Engineer: The target is a DUF1905 domain-containing protein from a Dehalococcoidia bacterium, and the binder is an 81-residue minibinder. How does the starting design sit?

Target: MRRSGEEAHVTAHRFRAKLYAVGVNRCVDVPPEISEALGFETHIRVKGRVGDEPYRSNLAPRGSGMHRLFVHSDIWRKLGVDVGDAVEVEIERDEQEWELTIPPDLAEAMPEGSEALEAFQALTVPNRKRFIDRIEETKTPATRKRRIEQGVQLLVERLRGSRRG

Starting design: MITQKELMKVFDSLSKEEEKIYQNIVNNYDANKDEKKLKKAIKKVKSDKVLLLIAHFLLSLGEIEDEEFKKEIKEIFKKLQ

Here is the predicted structure of the unmutated complex.
Amino acid sequence: MRRSGEEAHVTAHRFRAKLYAVGVNRCVDVPPEISEALGFETHIRVKGRVGDEPYRSNLAPRGSGMHRLFVHSDIWRKLGVDVGDAVEVEIERDEQEWELTIPPDLAEAMPEGSEALEAFQALTVPNRKRFIDRIEETKTPATRKRRIEQGVQLLVERLRGSRRG
Amino acid sequence: MITQKELMKVFDSLSKEEEKIYQNIVNNYDANKDEKKLKKAIKKVKSDKVLLLIAHFLLSLGEIEDEEFKKEIKEIFKKLQ
């Protein structure tokens, strides 16, 4: 089964929120429904606009799976807004090509044309990074080999499950 | 107690290098919540202005869990404001 999500629609979310301060930094809370729609990650890279200004940043956690958006000083000063003022925000996930280096031993476990490679490529970029990081944090070759084998097997099993269901 | 207006004056007075150090430390902590890395980074800061701003940020955010580190941040803020 090909993941239907290869052509996934990225939806911009719009909201109005009140600026508040954390030290010299200004931020707004992301509404819960938009936070859930953007994702489950603790930090989410976003792009869009604050007021009329193009904007790119990371959402930061504010507890319970919710997020806040820091607004840089050059932006809130340019807009003429400050603490207590409401701003219009439009954001969507900022999909980026991560320059991931796939270790040679992982690459050997995922040959061209294999279900293993297909399953790995079906992961989101952040999840590919996490998979690689877990392999790279291992301290012995035996543990590393086992982690590669078990991880790839799990990916293939999930891919096969999606095709049957 | 330092006012928000006074705090902003301190921020506006930072050199470009001081602002870069401030933003790097704050953004790294905000991105990963790693208190050990944060403590190490703070120890390397030589600018009292940057230290004051970081201390105020951390106290305003209220997320530091290590009680000894929290006391250290409060002491830095009290001394420098």

Analyst: Every structure and outcome here is a model's prediction, with no lab measurement behind it. The binder's L7, M8, F11 and Y22 gather around the target's loop residue V24, while F57, S60 and L61 of helix 4 cover V22 on the adjoining strand. The binder's D30 and F57 meet the target's F70, and its D12 and E63 form salt bridges with the target's R77 and R68, respectively.

Engineer: The binder's A31, in helix 2, hydrogen-bonds through its backbone to the target's H43, while its E68 has no lasting contact. How does A31->G with E68->K compare with the parent, the best design so far?

Analyst: It is predicted to bind more weakly, with no reliable pose. Glycine may loosen the helix, though the charge reversal could also contribute.

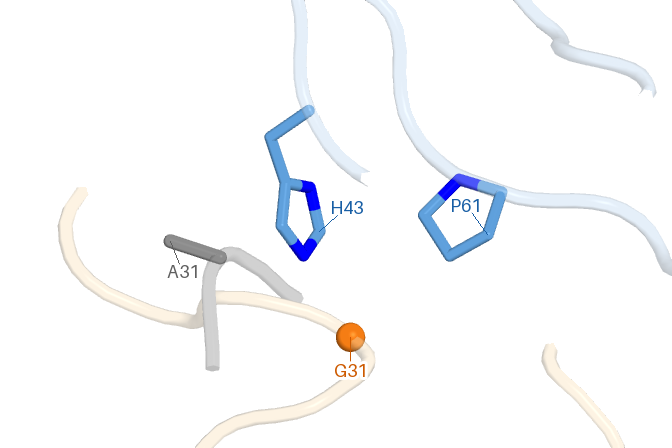
A31->G overlaid on the parent's pose near the target's H43 and P61, with the old side chain gray, the new one orange and target residues blue. These views use one predicted model apiece and draw its polar contacts as dashes; the discussion ignores those that don't recur across predictions.

Engineer: The binder's loop residue K33 rests against the target's P61, near the similarly charged R68, and L53 grazes the target's V24. Do K33->H and L53->Y favor binding?

Analyst: They strongly disfavor it in the prediction, and placement is uncertain. Tyrosine may crowd V24, but neither mutation is seen alone.

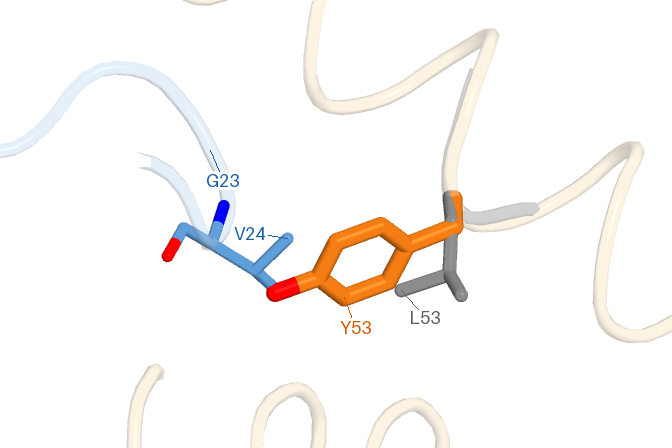
L53->Y overlaid on the parent's pose near the target's G23 and V24.

Engineer: The binder's Q4, in helix 1, hydrogen-bonds to the backbone of the target's G23, and E63 pairs with the target's R68. What do Q4->L and E63->D do to complex formation?

Analyst: It is predicted to be disfavored, and no clear pose emerges. Leucine's side chain cannot hydrogen-bond, and aspartate has a shorter reach; either might matter.

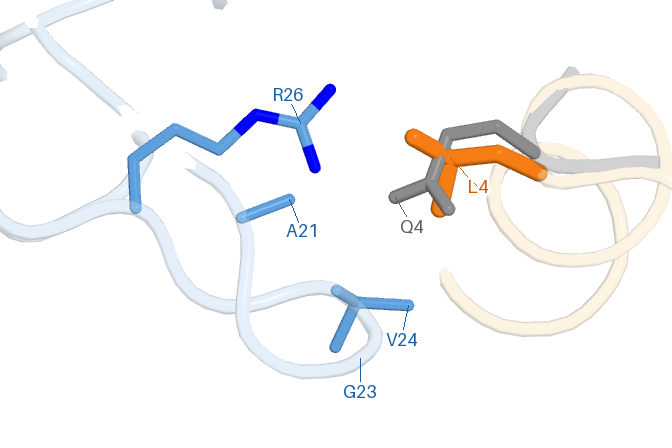
Q4->L overlaid on the parent's pose near the target's A21, G23, V24 and R26.

Engineer: The binder's M8 lies against the target's V24, R26 and W76. Would M8->T leave binding unaffected, alongside Q4->W by the target's G23 and K33->E by its P61?

Analyst: No, predicted binding drops sharply, leaving no trustworthy pose. Shorter threonine and bulky tryptophan may fit the target's loop poorly, outweighing any attraction between glutamate and R68.

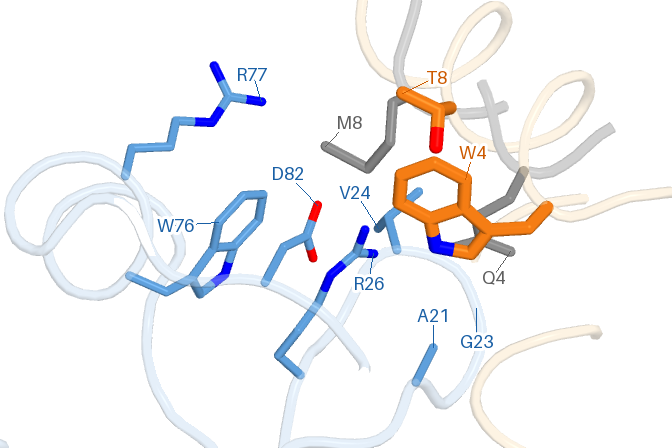
Q4->W and M8->T overlaid on the parent's pose near the target's G23, V24, R26 and W76.

Engineer: The binder's F57 spans the target's V22 and F70. Would binding suffer with F57->L plus Q4->M at the G23 contact?

Analyst: Yes, it is expected to suffer, and the pose is unresolved. Leucine may cover less of that hydrophobic patch, while methionine gives up glutamine's amide.

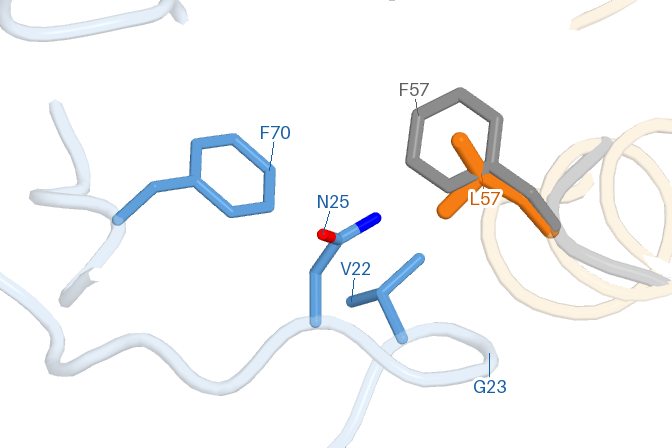
F57->L overlaid on the parent's pose near the target's V22, G23, N25 and F70.

Engineer: The binder's F11 and Y22 both touch the target's V24, and Y22 hydrogen-bonds to its N25. Is binding gained or reduced with F11->W and Y22->H?

Analyst: Greatly reduced, the model predicts, with no settled pose. One ring grows and the other shrinks, which plausibly spoils the fit around V24.

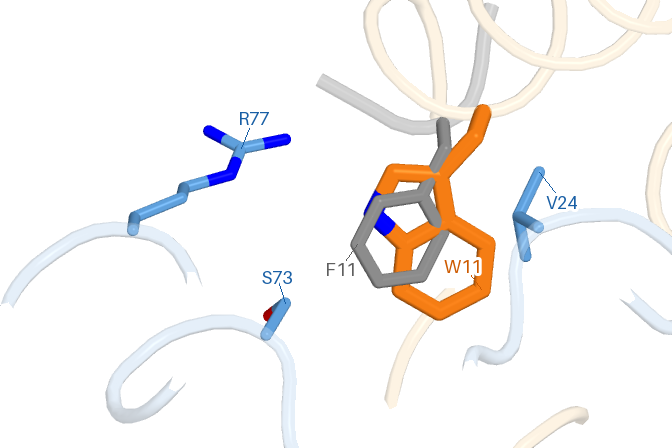
F11->W overlaid on the parent's pose near the target's V24, S73 and R77.

Engineer: The binder's D30, in helix 2, touches the target's F70 and makes a backbone hydrogen bond to its H43. How does D30->K compare, paired with Y22->L at the V24 and N25 contact?

Analyst: Modelled binding is much weaker, without a dependable pose. Leucine lacks the hydroxyl for N25, and lysine may be unwelcome on a face rich in arginine.

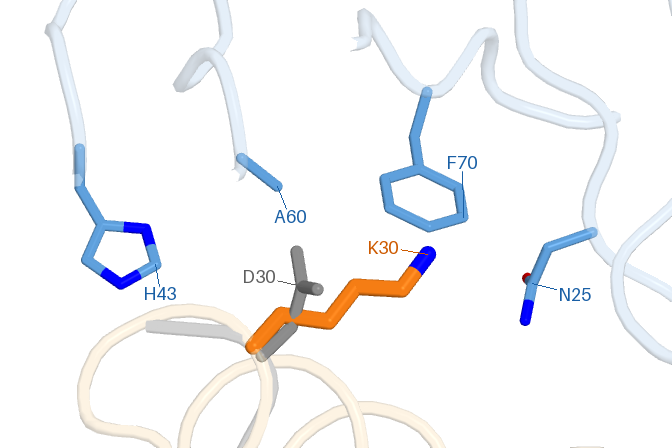
D30->K overlaid on the parent's pose near the target's N25, H43, A60 and F70.

Engineer: Does Q4->M favor binding when joined by K33->Y? The old side chains meet the target's G23 and P61, respectively.

Analyst: The pair heavily disfavors predicted binding, and placement stays unclear. The missing amide or a bulky ring in the binder's loop could be responsible.

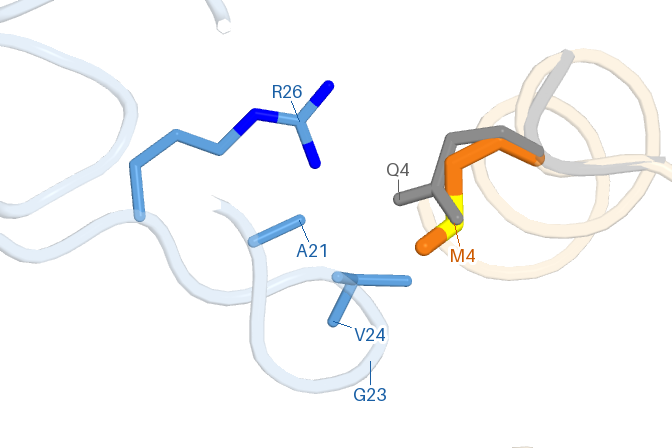
Q4->M overlaid on the parent's pose near the target's A21, G23, V24 and R26.

Engineer: What happens to complex formation with D30->V, by the target's F70 and H43, and K44->S, at a helix 3 position with no stable contact?

Analyst: It is predicted to be favored, so this variant becomes the parent. V30 keeps the F70 contact without the H43 bond, and S44 stays clear of the target. The binder's E19 now engages the target's S73 and R77, and Y22 settles against N25, while M8 leaves W76. Valine probably suits an aromatic neighbor better than a charged group does, though K44->S may contribute.

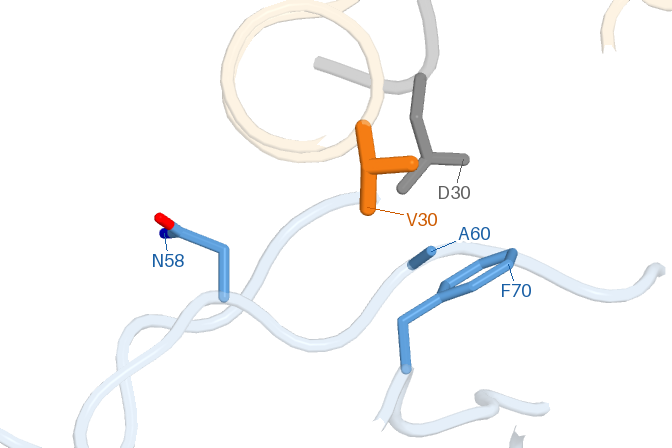
D30->V beside the target's N58, A60 and F70.

Engineer: In this parent, F11 touches the target's V24, S73, W76 and R77, while the binder's K36 has no regular partner. Would F11->E with K36->Y leave binding unaffected?

Analyst: No, computed binding falls steeply, and no convincing pose remains. Even with R77 nearby, glutamate is probably a poor substitute for a ring covering V24.

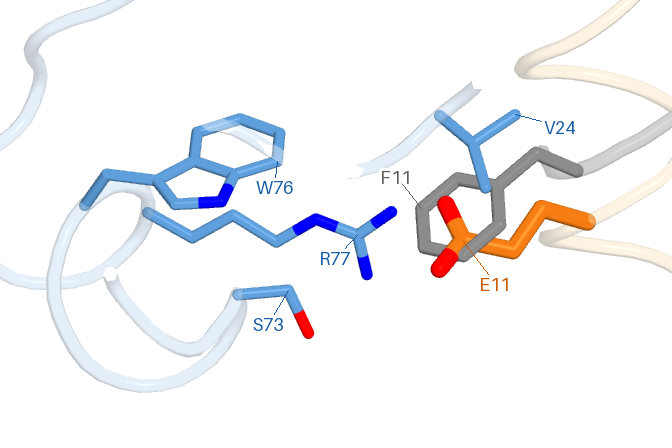
F11->E beside the target's V24, S73, W76 and R77.

Engineer: The binder's F57 now contacts the target's V22, N25 and F70, and E63 just brushes its P61. Would binding suffer with F57->Q and E63->K?

Analyst: Yes, it is predicted to suffer. Q57 hydrogen-bonds to N25 but gives up V22 and F70, and K63 finds no partner. The binder's L7 also leaves G23 and V24, and Y22 no longer lies against N25. The new bond apparently cannot repay the lost hydrophobic cover, and lysine near R68 may add to the cost.

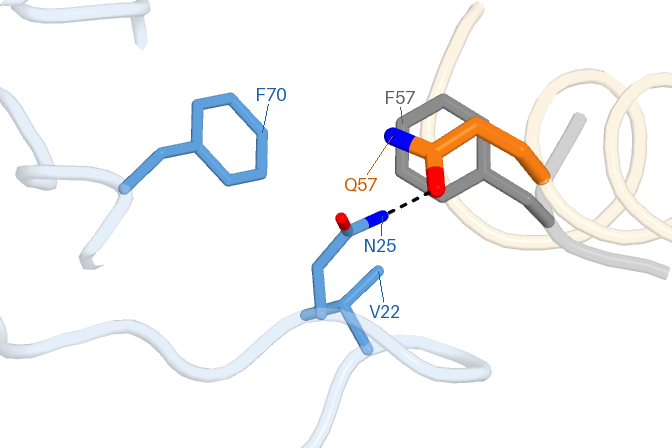
F57->Q beside the target's V22, N25 and F70.

Engineer: The binder's Q23, in helix 2, lightly touches the target's N25, H72 and S73, and V30 sits against F70. Is binding gained or reduced with Q23->N and V30->Y?

Analyst: Markedly reduced in the prediction, with the pose in doubt. Tyrosine may be too large here, or asparagine too short.

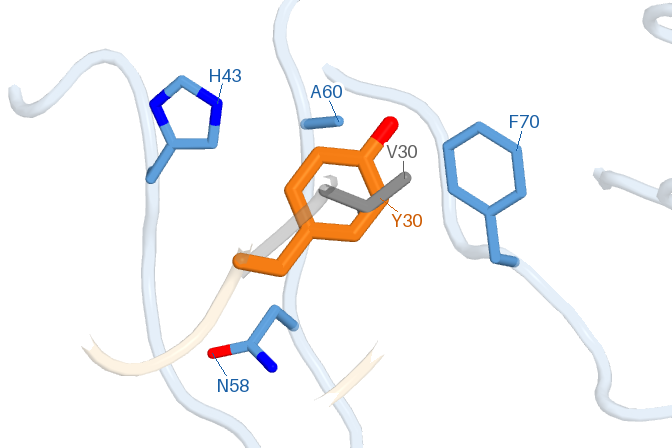
V30->Y beside the target's H43, N58, A60 and F70.

Engineer: The binder's E19 bonds with the target's S73 and R77, N27 hydrogen-bonds to and touches its H72, and K33 now leans on its H43. How does a variant with E19->D, N27->S and K33->G compare?

Analyst: It is predicted to bind much more tightly, and all three mutations carry forward. D19 and S27 hold no lasting contacts, but the binder's Q23 now lies against H72 and hydrogen-bonds to it. G33 makes a backbone hydrogen bond to H43, while Y22 loses its packing with N25. Glycine may let the loop approach closely, and serine may make room for Q23, but their shares cannot be separated.

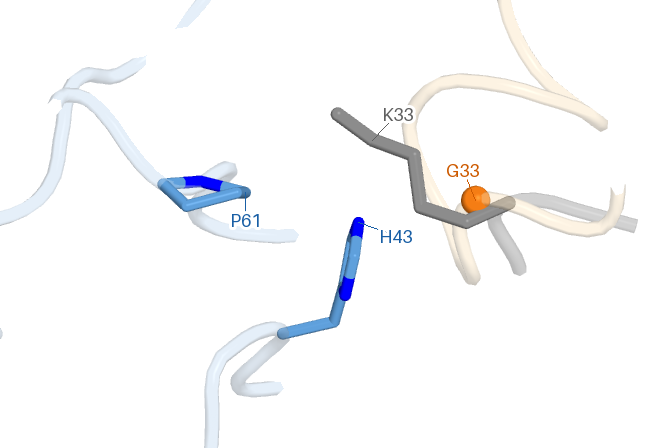
K33->G beside the target's H43 and P61.

Engineer: Q4 still bonds to the target's G23, and V30 still meets its F70. Do Q4->F and V30->G favor binding?

Analyst: They are predicted to disfavor it severely, with no credible pose. Phenylalanine lacks the amide, and glycine removes the side chain facing F70; both losses may matter.

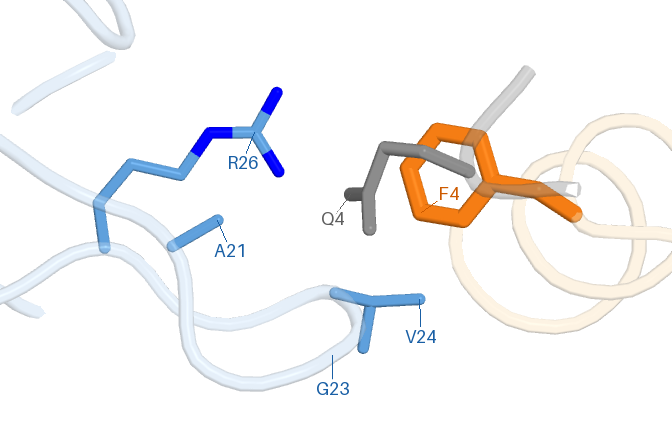
Q4->F beside the target's A21, G23, V24 and R26.

Engineer: The binder's L7 contacts the target's G23 and V24, and E63 again forms a salt bridge with its R68. What do L7->A and E63->Q do to complex formation?

Analyst: It is predicted to be favored, and both are kept. A7 only skims V24, and Q63 trades the salt bridge for a hydrogen bond to the backbone of the target's P61. The binder's Q4 gains a hydrogen bond to R26, H56 meets G23, and S60 meets V22. Alanine may let the target's loop seat closer, while glutamine can donate a bond that glutamate cannot.

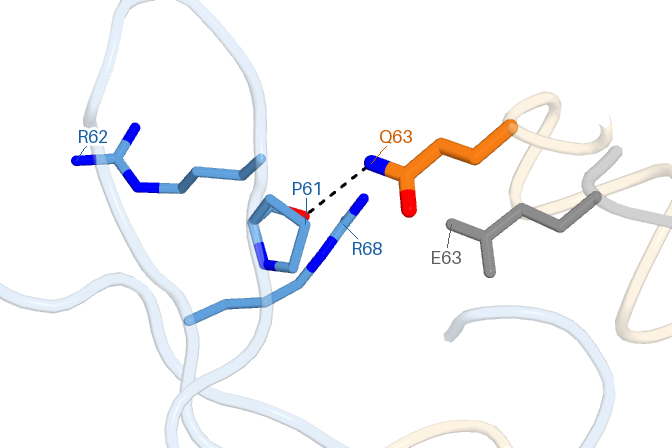
E63->Q beside the target's P61, R62 and R68.

Engineer: Which design is best overall?

Analyst: That variant, which carries L7->A, E19->D, N27->S, D30->V, K33->G, K44->S and E63->Q. Its modelled interface is confident, and it is predicted to bind far better than the start.

Final design: MITQKEAMKVFDSLSKEEDKIYQNIVSNYVANGDEKKLKKAIKSVKSDKVLLLIAHFLLSLGQIEDEEFKKEIKEIFKKLQ

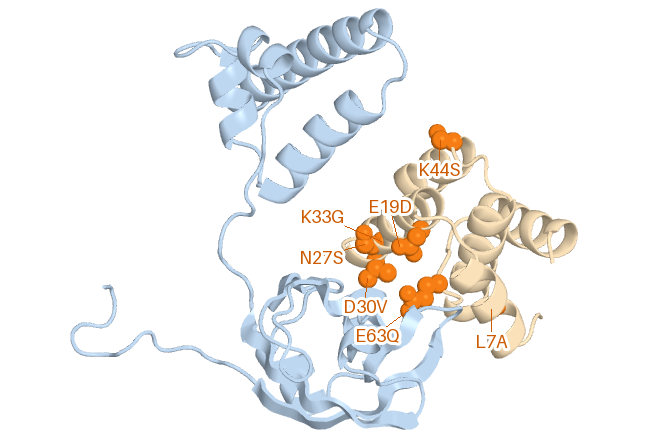
The final complex, with the target pale blue, the binder pale orange and side chains that differ from the start as orange spheres.

Engineer: What does this target want from a binder?

Analyst: The predictions favor hydrophobic cover for the target's V22, V24 and F70, supplied by the binder's M8, F11, Y22, L53, F57, L61 and a compact V30. Around that patch, they favor the binder's Q4 bonding to G23 and R26, Y22 to N25, Q23 to H72 and S73, and Q63 to P61, with D12 pairing with R77. Small residues suit binder positions 7, 27 and 33.

Because mutations always come in groups, each preference is an inference. The predictions argue against hydrophobic replacements for the binder's Q4, swapping its F11, Y22 or F57, lysine, tyrosine or glycine at position 30, and bulky rings at position 33.